# A nanobody against a CdiI C-terminal domain

The nanobody covered a stretch of β-strands on the CdiI C-terminal domain-containing protein from a Gemmatimonadales bacterium. Leucines and a tyrosine formed a hydrophobic patch there, bordered by charged residues, most of them acidic.

Target sequence: MSTADAKDAHRHAFELKLIGEPQGEGDRLFIWGRMTFGHFHDDFQAPLYDWAPGDYTAQWLEAATRLVEGAPVAVFLTHMVHPSAAYHLGWPAWREGDQVFLQERLFLTEQLTAPFDPQQPEAHAGPRRELTPDGERIAQWRVKLGDVADFLRRRSAGQSG

Starting nanobody (VHH): QVQLVESGGGLVQAGGSLRLSCAASGFTFDRYVVYWYRQAPGKEREWVAAIFVGRGLKEYADSVKGRFTISRDNAKNTVYLQMNSLKPEDTAVYYCYVNNYKDYWGQGTQVTVSA

This is the structural model for those sequences.
């Protein structure tokens, strides 16, 4: 892995991608992902139980498309074992004008009022909150809508044939 | 081998506080969701709180919101449950739980809240 590849990933204000090859075996199969939301960046393990790598990337394109086309919220899923799993992880992104605010959410099955729908995860996102139930500030990151549009264009430009 | 050890239970009067700990050995909590459950005599086990340890994302059952706080200390590989404003109905055995390809339950710690 060259330094140029890592540098290219960190230059975009909005990025979500898979890195490397699947690791692990059987029910423990996963792939590493990398996210950048403004000044925030981290790596994550995306399980490959019901979802293949392409399911994650397709879901991210759908979420980005919803935001660019005017939806007030979309969710980028980073942890989806299967719809009935005990929890899911994702990033609701709320559009307010040309700004997009992102918070990570734990979608806990114990708290859902309806079964988790990975095709419409925004139904589970709820409103943007400033505080947790115990009064702590929720970490929040901001990008421009144009940054999400650039992400969508970069990923769509890579599709040929 | 994975082990979860709870501690910090005891007898306390209504309105009091206790802090439970769940320490893990055999793996690191940092990429897992850790749960607290409780079970009162004659009742089904009930979810209390959960934390995604890596980034500290927390969720609570409605019955404990505002009174209980889940937290972690990654250096000690430990998750905590701070229980304030305790009520007799909080009396139960409290269990730490994680799914790491298998269900792992601690042995439980008794919390008894007297009127």
């Amino acid at each position: 892995m060259s330094t140029a590849d890592a540098k290219d990933a960190h230059r975009h204000a909005f990025e979500l991608k898979l890195i490397g090859e699947p690791q692990g075996e059987g029910d423990r199969l996963f792939i590493w992902g990398r996210m950048t939301f403004g000044h925030f960046h981290d790596d994550f393990q995306a399980p490959l139980y019901d979802w293949a790598p392409g399911d994650y990337t397709a879901q991210w394109l759908e979420a980005a498309t919803r935001l660019v086309e005017g939806a007030p919220v979309a969710v980028f899923l980073t942890h989806m074992v299967h719809p009935s799993a005990a929890y899911h992880l994702g990033w609701p992104a709320w559009r307010e004008g040309d700004q997009v605010f992102l918070q990570e959410r734990l979608f806990l099955t114990e708290q859902l009022t309806a079964p988790f729908d990975p095709q419409q995860p925004e139904a589970h996102a709820g409103p943007r909150r400033e505080l947790t139930p115990d009064g702590e500030r929720i970490a929040q990151w901001r990008v421009k809508l144009g940054d999400v549009a650039d992400f969508l264009r970069r990923r769509s430009a890579g599709q040929s044939g | 081998q994975v082990q979860l050890v709870e501690s910090g239970g005891g007898l306390v009067q209504a309105g009091g506080s206790l802090r439970l700990s769940c320490a893990a050995s055999g793996f690191t909590f940092d990429r897992y969701v850790v749960y607290w459950y409780r079970q009162a005599p004659g009742k089904e086990r009930e979810w209390v709180a959960a934390i995604f340890v890596g980034r500290g994302l927390k969720e609570y059952a409605d019955s404990v919101k505002g009174r209980f706080t889940i937290s972690r200390d990654n250096a000690k590989n430990t998750v905590y449950l701070q229980m304030n404003s305790l009520k007799p109905e909080d009396t139960a055995v409290y269990y730490c739980y994680v799914n790491n390809y298998k269900d792992y339950w601690g042995q439980g710690t008794q919390v008894t809240v007297s009127a």

All structures and effects on binding were computed, and none was tested by experiment. Numbering runs sequentially along each chain and follows no antibody scheme. Each mutant was made from, and compared with, the best design so far, called the working design.

## The hydrophobic patch and CDR2

The first mutant, Y35D+F52L, changed Tyr35 in CDR1, which rested on target Leu108, and Phe52 in CDR2, which rested on target Leu89. Predicted binding was greatly reduced. Leu52 still met Leu89, but Asp35 only grazed Leu108, and binder Glu59 and Tyr60 lost contacts with target Gln111. Replacing a ring with a charge beside a leucine was probably costly, though neither edit was tried alone.

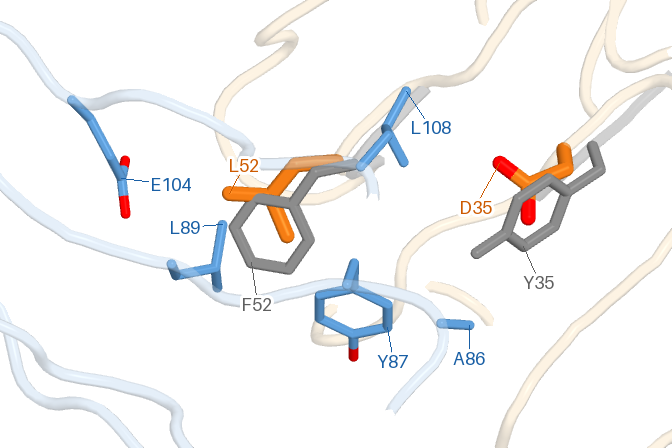
Y35D+F52L near target Leu89 and Leu108, with old side chains gray, new ones orange and target residues blue. Dashes in these pictures mark polar contacts in a single prediction; the text goes by what most predictions agree on, which may be fewer bonds.

A50K+F52Y replaced Ala50, which lay against target Leu108, and Phe52, on target Leu89. The pair was expected to reduce affinity sharply. The complex could not be modeled reliably, so the new contacts were unknown. A long, charged lysine may have fitted poorly where a methyl group had been.

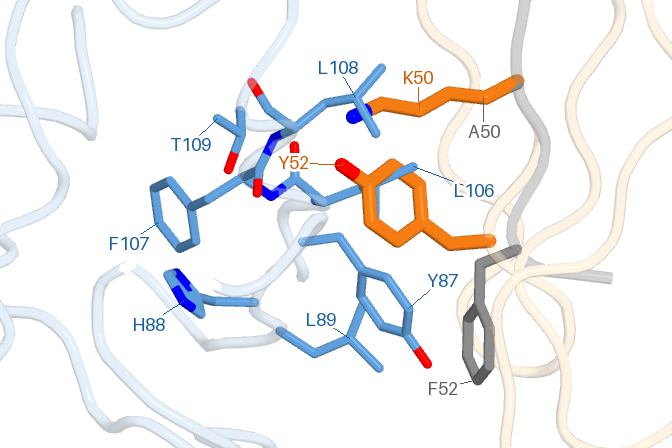
A50K+F52Y, laid onto the working design's pose, with target Tyr87, Leu89 and Leu108.

L57F altered a CDR2 leucine that lay along target Glu104, Arg105 and Leu106. This single edit greatly reduced predicted binding and left the nanobody's placement uncertain. Since phenylalanine is also hydrophobic, its size or shape was the likelier problem.

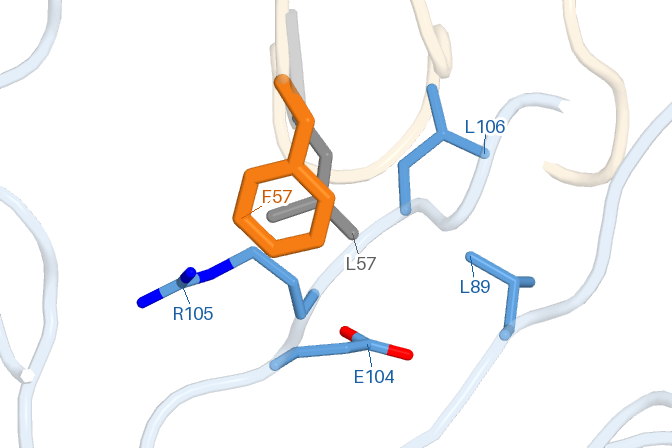
L57F beside target Glu104, Arg105 and Leu106.

L57E+K58R changed the same leucine along with Lys58, which formed salt bridges to target Asp134 and Glu136. A large loss of affinity was predicted, and no dependable pose emerged. Glu57 would have brought a negative charge close to target Glu104, a plausible source of repulsion.

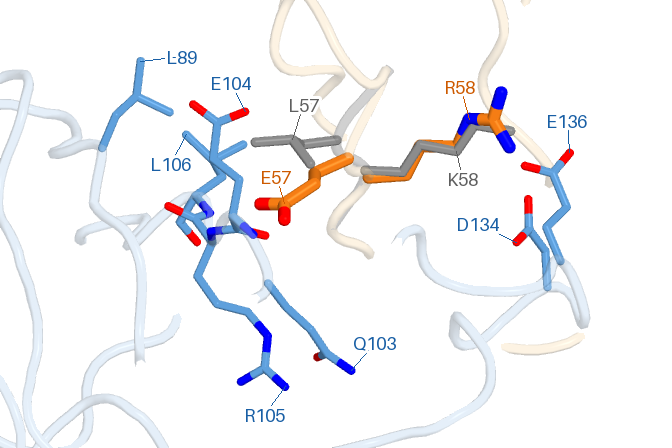
L57E+K58R, superposed on the working design's pose, with target Glu104, Leu106, Asp134 and Glu136.

## CDR1, CDR3 and the target's Arg28 loop

In F29D+N100D, the old Phe29 of CDR1 had no lasting contact with the target, and Asn100 of CDR3 only brushed target Arg28. Predicted binding was improved, and this mutant became the working design. Asp100 formed a salt bridge with Arg28, while Asp29 lightly touched target Gln45. The charge pair may have helped, but the gain could equally have come from position 29.

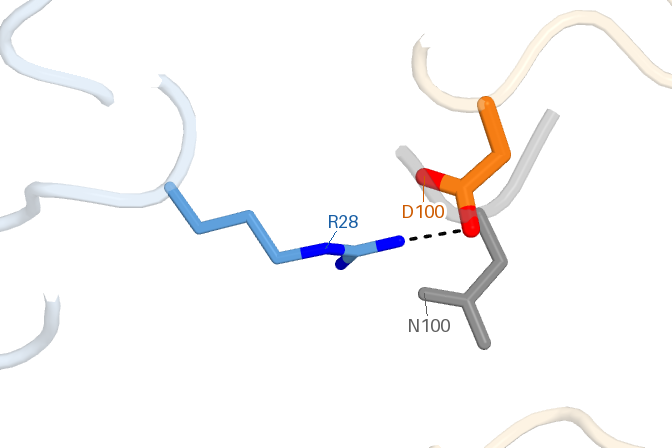
N100D beside target Arg28.

V33F+Y101N replaced Val33 in CDR1, which sat against target Tyr87, and Tyr101 in CDR3, which lay over target Asp27 and Arg28. Together they were expected to reduce affinity greatly. No trustworthy structure was available to show why, although a ring in place of the compact valine might have crowded Tyr87.

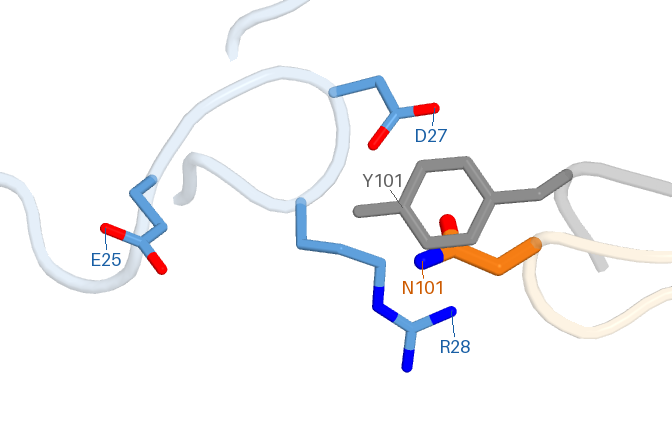
Y101N with target Glu25, Asp27 and Arg28.

F52D+Y101G removed the binder's rings from target Leu89 and from target Asp27 and Arg28. Predicted binding was essentially unchanged, and the edits were not kept. Asp52 merely skimmed target Leu106 and Gly101 made no stable contact, but binder Arg31 now reached target Leu89 and formed a salt bridge with target Glu104. Either these gains compensated, or the rings had contributed less than their contacts suggested.

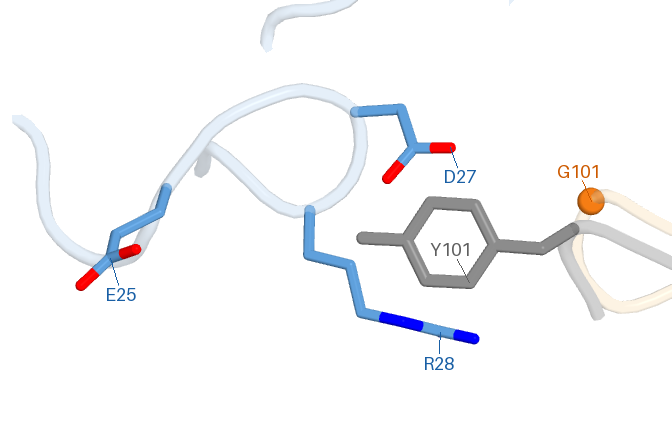
Y101G with target Glu25, Asp27 and Arg28.

## Around target Glu104 and Gln45

Y32W+L57Y enlarged Tyr32 of CDR1, which just reached target Tyr87, and Leu57, which rested on target Glu104 and Leu106. The mutant was expected to reduce affinity. Binder Trp32 still hardly touched Tyr87, while Tyr57 kept the leucine's contacts and hydrogen-bonded to Glu104. Binder Arg31 and Tyr35 gained contacts too, but Lys58 lost its salt bridges and Tyr60 its hydrogen bond to target Asp134. Losses at that acidic loop may have outweighed the gains.

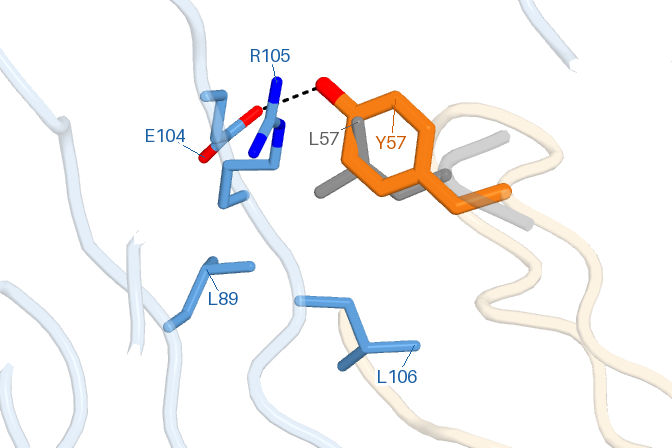
L57Y among target Leu89, Glu104, Arg105 and Leu106.

L57G+Y101H stripped away the side chain covering target Glu104 and Leu106 and changed the ring over target Asp27 and Arg28. Predicted binding fell steeply. His101 hydrogen-bonded to both loop residues, but Gly57 scarcely met the leucine's old partners, and binder Trp47, Lys58 and Glu59 also lost contacts. Glycine probably left a gap and loosened CDR2.

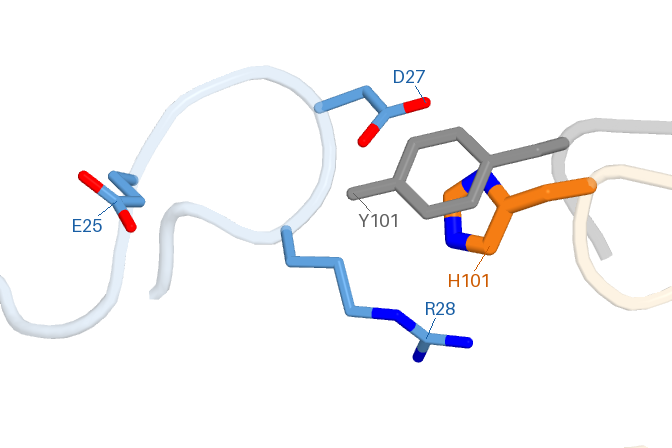
Y101H near target Asp27 and Arg28.

R55M+D100T neutralized Arg55 in CDR2, which formed salt bridges with target Asp42 and Glu104, and Asp100, the partner of target Arg28. The expected reduction in affinity was large. Met55 settled against target Phe40 and Glu104, and Thr100 had no persistent contact. Nonpolar packing apparently could not replace the charge pairs, even with binder Arg31 now bridging to Glu104.

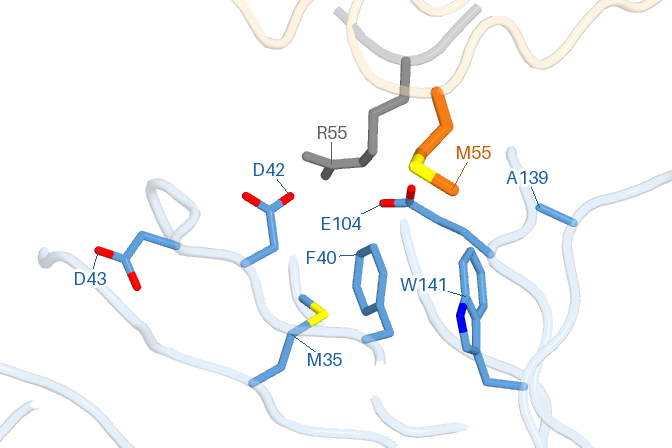
R55M with target Phe40, Asp42 and Glu104.

F52Y+R55M again took the arginine from target Asp42 and Glu104, this time adding a hydroxyl to the ring on target Leu89. Predicted binding was reduced. Tyr52 stayed on Leu89, whereas Met55 made only glancing contact with Glu104. Both methionine mutants thus suggested that this acidic spot preferred a positive partner, although neither isolated the edit.

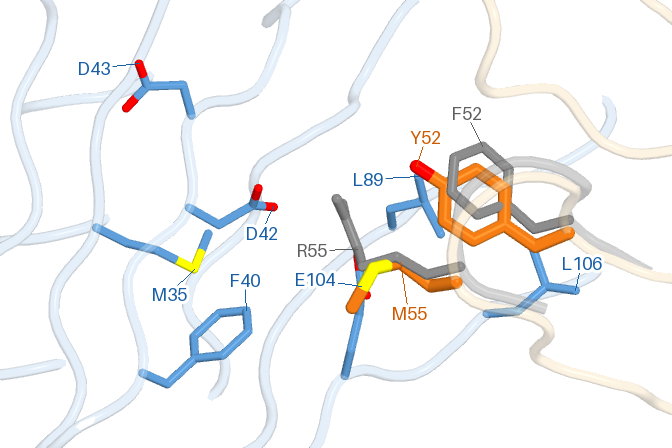
F52Y+R55M near target Asp42, Leu89 and Glu104.

R31N shortened a CDR1 arginine that, in the working design, only skirted target Asp43, Phe44, Gln45 and Tyr87. The edit was expected to enhance affinity, and it joined F29D and N100D in the working design. Asn31 packed against Gln45. A short, neutral amide that settled on the surface probably suited this edge better than a long, flexible side chain with no firm partner.

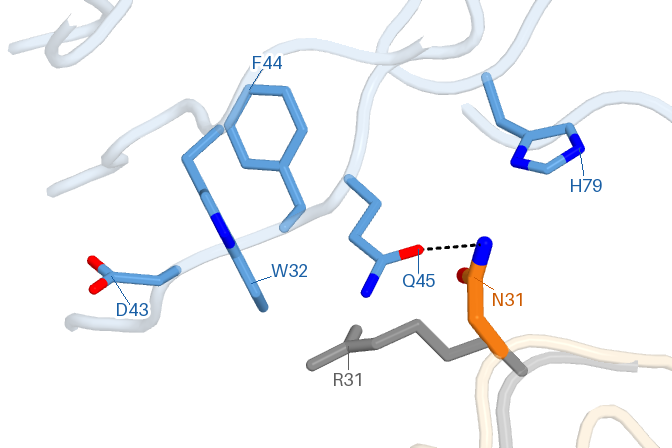
R31N beside target Asp43, Phe44 and Gln45.

## Along target Leu106 and Leu108

L57I+E59Y altered Leu57, on target Glu104 and Leu106, and its CDR2 neighbor Glu59, on target Leu108 and Gln111. Predicted binding was much reduced. Ile57 kept only Glu104, while Tyr59 lay on Leu106 and Leu108 and no longer on Gln111. Binder Val33 also reached Leu106. The tyrosine may have disturbed the fit along this strand despite adding hydrophobic contact.

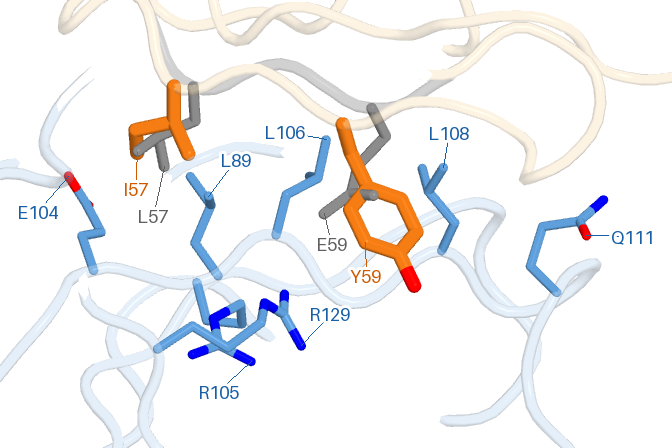
L57I+E59Y with target Glu104, Leu106, Leu108 and Gln111.

N31L+L57R exchanged the asparagine on target Gln45 and the leucine on target Glu104 and Leu106. This pair was expected to reduce affinity severely, and its binding mode could not be settled. Arginine might have paired with Glu104, but perhaps suited Leu106 poorly; the share owed to Leu31 was unknown.

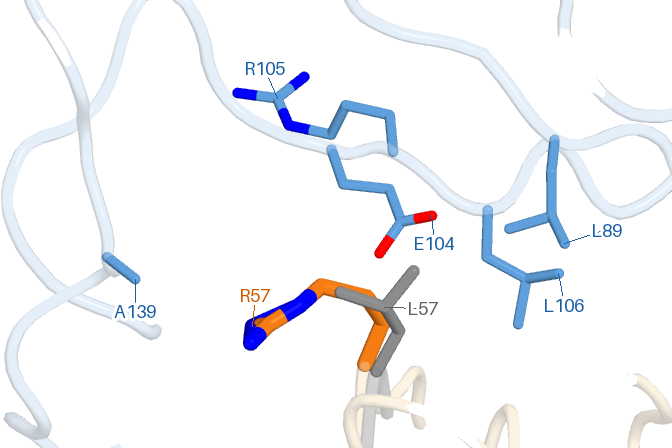
L57R near target Glu104, Arg105 and Leu106.

K58R, now alone, replaced a lysine whose salt bridge at this stage was to target Glu136. Predicted binding stayed about the same, and the working design retained lysine. Arg58 made the same bridge, so either positive residue seemed to serve. In hindsight, this pointed to L57E as the damaging part of L57E+K58R.

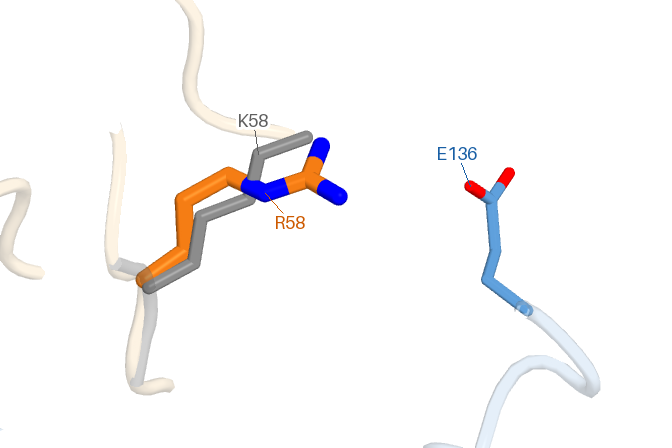
K58R beside target Glu136.

L57I+D100Q changed the leucine on target Glu104 and Leu106, and the aspartate that held target Arg28 through a salt bridge and a backbone hydrogen bond. Little change in affinity was expected, and neither edit was carried forward. Ile57 lay along target Glu104, Arg105 and Leu106, binder Val33 reached Leu106, and Gln100 had no steady partner. The Arg28 bridge therefore looked dispensable, unless the added packing offset its loss. The tolerance of isoleucine here also cast suspicion on E59Y in L57I+E59Y.

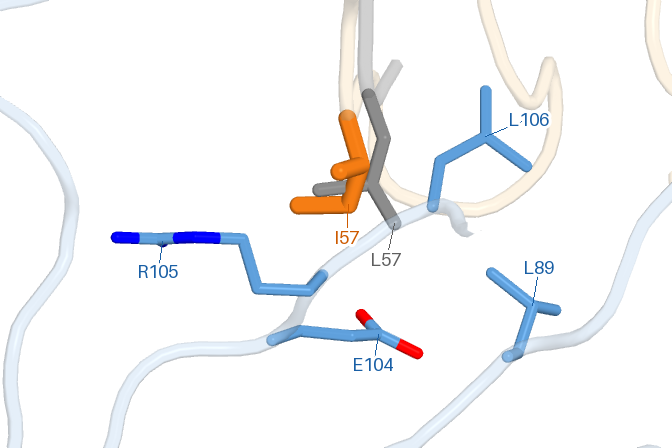
L57I with target Leu89, Glu104, Arg105 and Leu106.

V33W put tryptophan in place of the valine against target Tyr87. Predicted binding dropped sharply, with no convincing placement of the nanobody. As with the mutant containing Phe33, the simplest inference was that an aromatic ring did not fit this space.

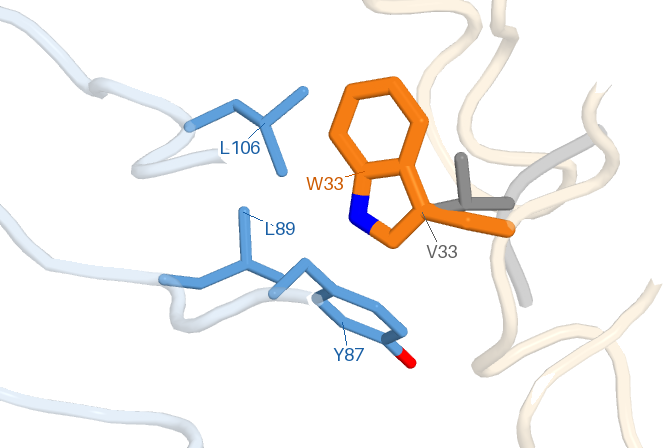
V33W near target Tyr87, Leu89 and Leu106.

R55S+E59Y replaced the arginine paired with target Asp42 and Glu104 and the glutamate on target Leu108 and Gln111. The mutant was expected to reduce affinity greatly. Ser55 hydrogen-bonded to Glu104, and Tyr59 packed against target Leu106 and Leu108 and hydrogen-bonded to the Leu106 backbone. However, the arginine's salt bridges were gone, and binder Leu57 lost its hold on Leu106. The new hydrogen bonds seem to have been a poor exchange.

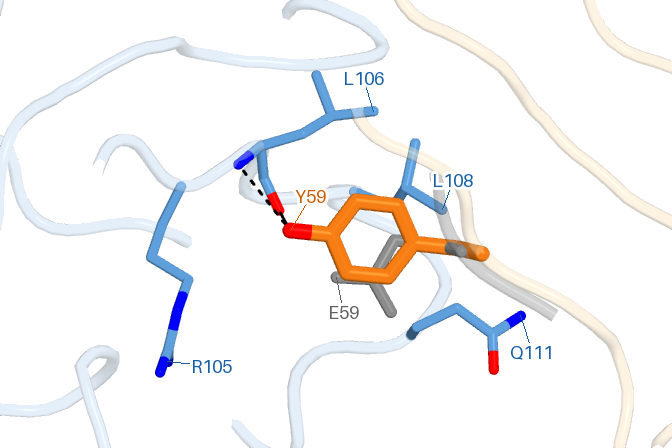
E59Y with target Leu106, Leu108 and Gln111.

## The whole interface

The best design carried F29D+R31N+N100D, and its predicted binding was greatly improved over the start.

Final sequence: QVQLVESGGGLVQAGGSLRLSCAASGFTDDNYVVYWYRQAPGKEREWVAAIFVGRGLKEYADSVKGRFTISRDNAKNTVYLQMNSLKPEDTAVYYCYVNDYKDYWGQGTQVTVSA

Its interface was modeled with confidence. Asp29 now hydrogen-bonded to target Gln45, Asn31 rested on the same residue, and Asp100 paired with target Arg28.

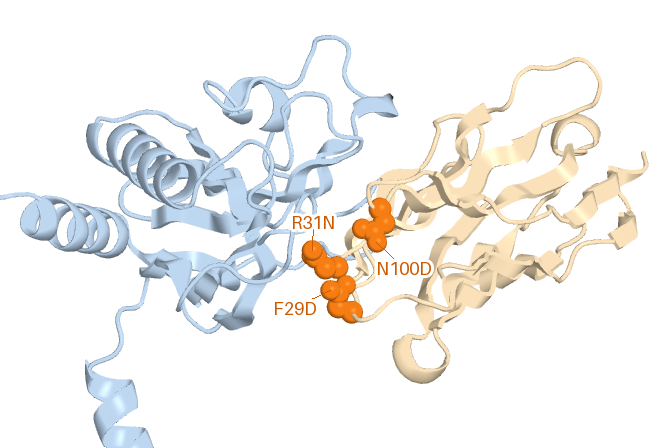
The final complex, with the target pale blue, the binder pale orange and the side chains of F29D+R31N+N100D as orange spheres.

At the center, the predictions favored preserving the close fit of binder Val33 on target Tyr87, and of binder Tyr35, Trp47, Ala50 and Glu59 around target Leu108. Position 57 did best with leucine, or in one pairing isoleucine, against target Glu104 and Leu106. At the acidic border they favored positive charge: arginine at binder position 55, and lysine or arginine at 58.

The predicted gains came from short polar residues at the rim, most clearly Asn31, with Asp29 and Asp100 supported only as a pair. Binder Phe52, Asp100 and Tyr101 each proved replaceable in one combination. The changes to avoid, judging mostly from paired edits, were aromatic rings at binder positions 33, 57 and 59, charge at 35, 50 and 57, glycine at 57, and a neutral residue at 55.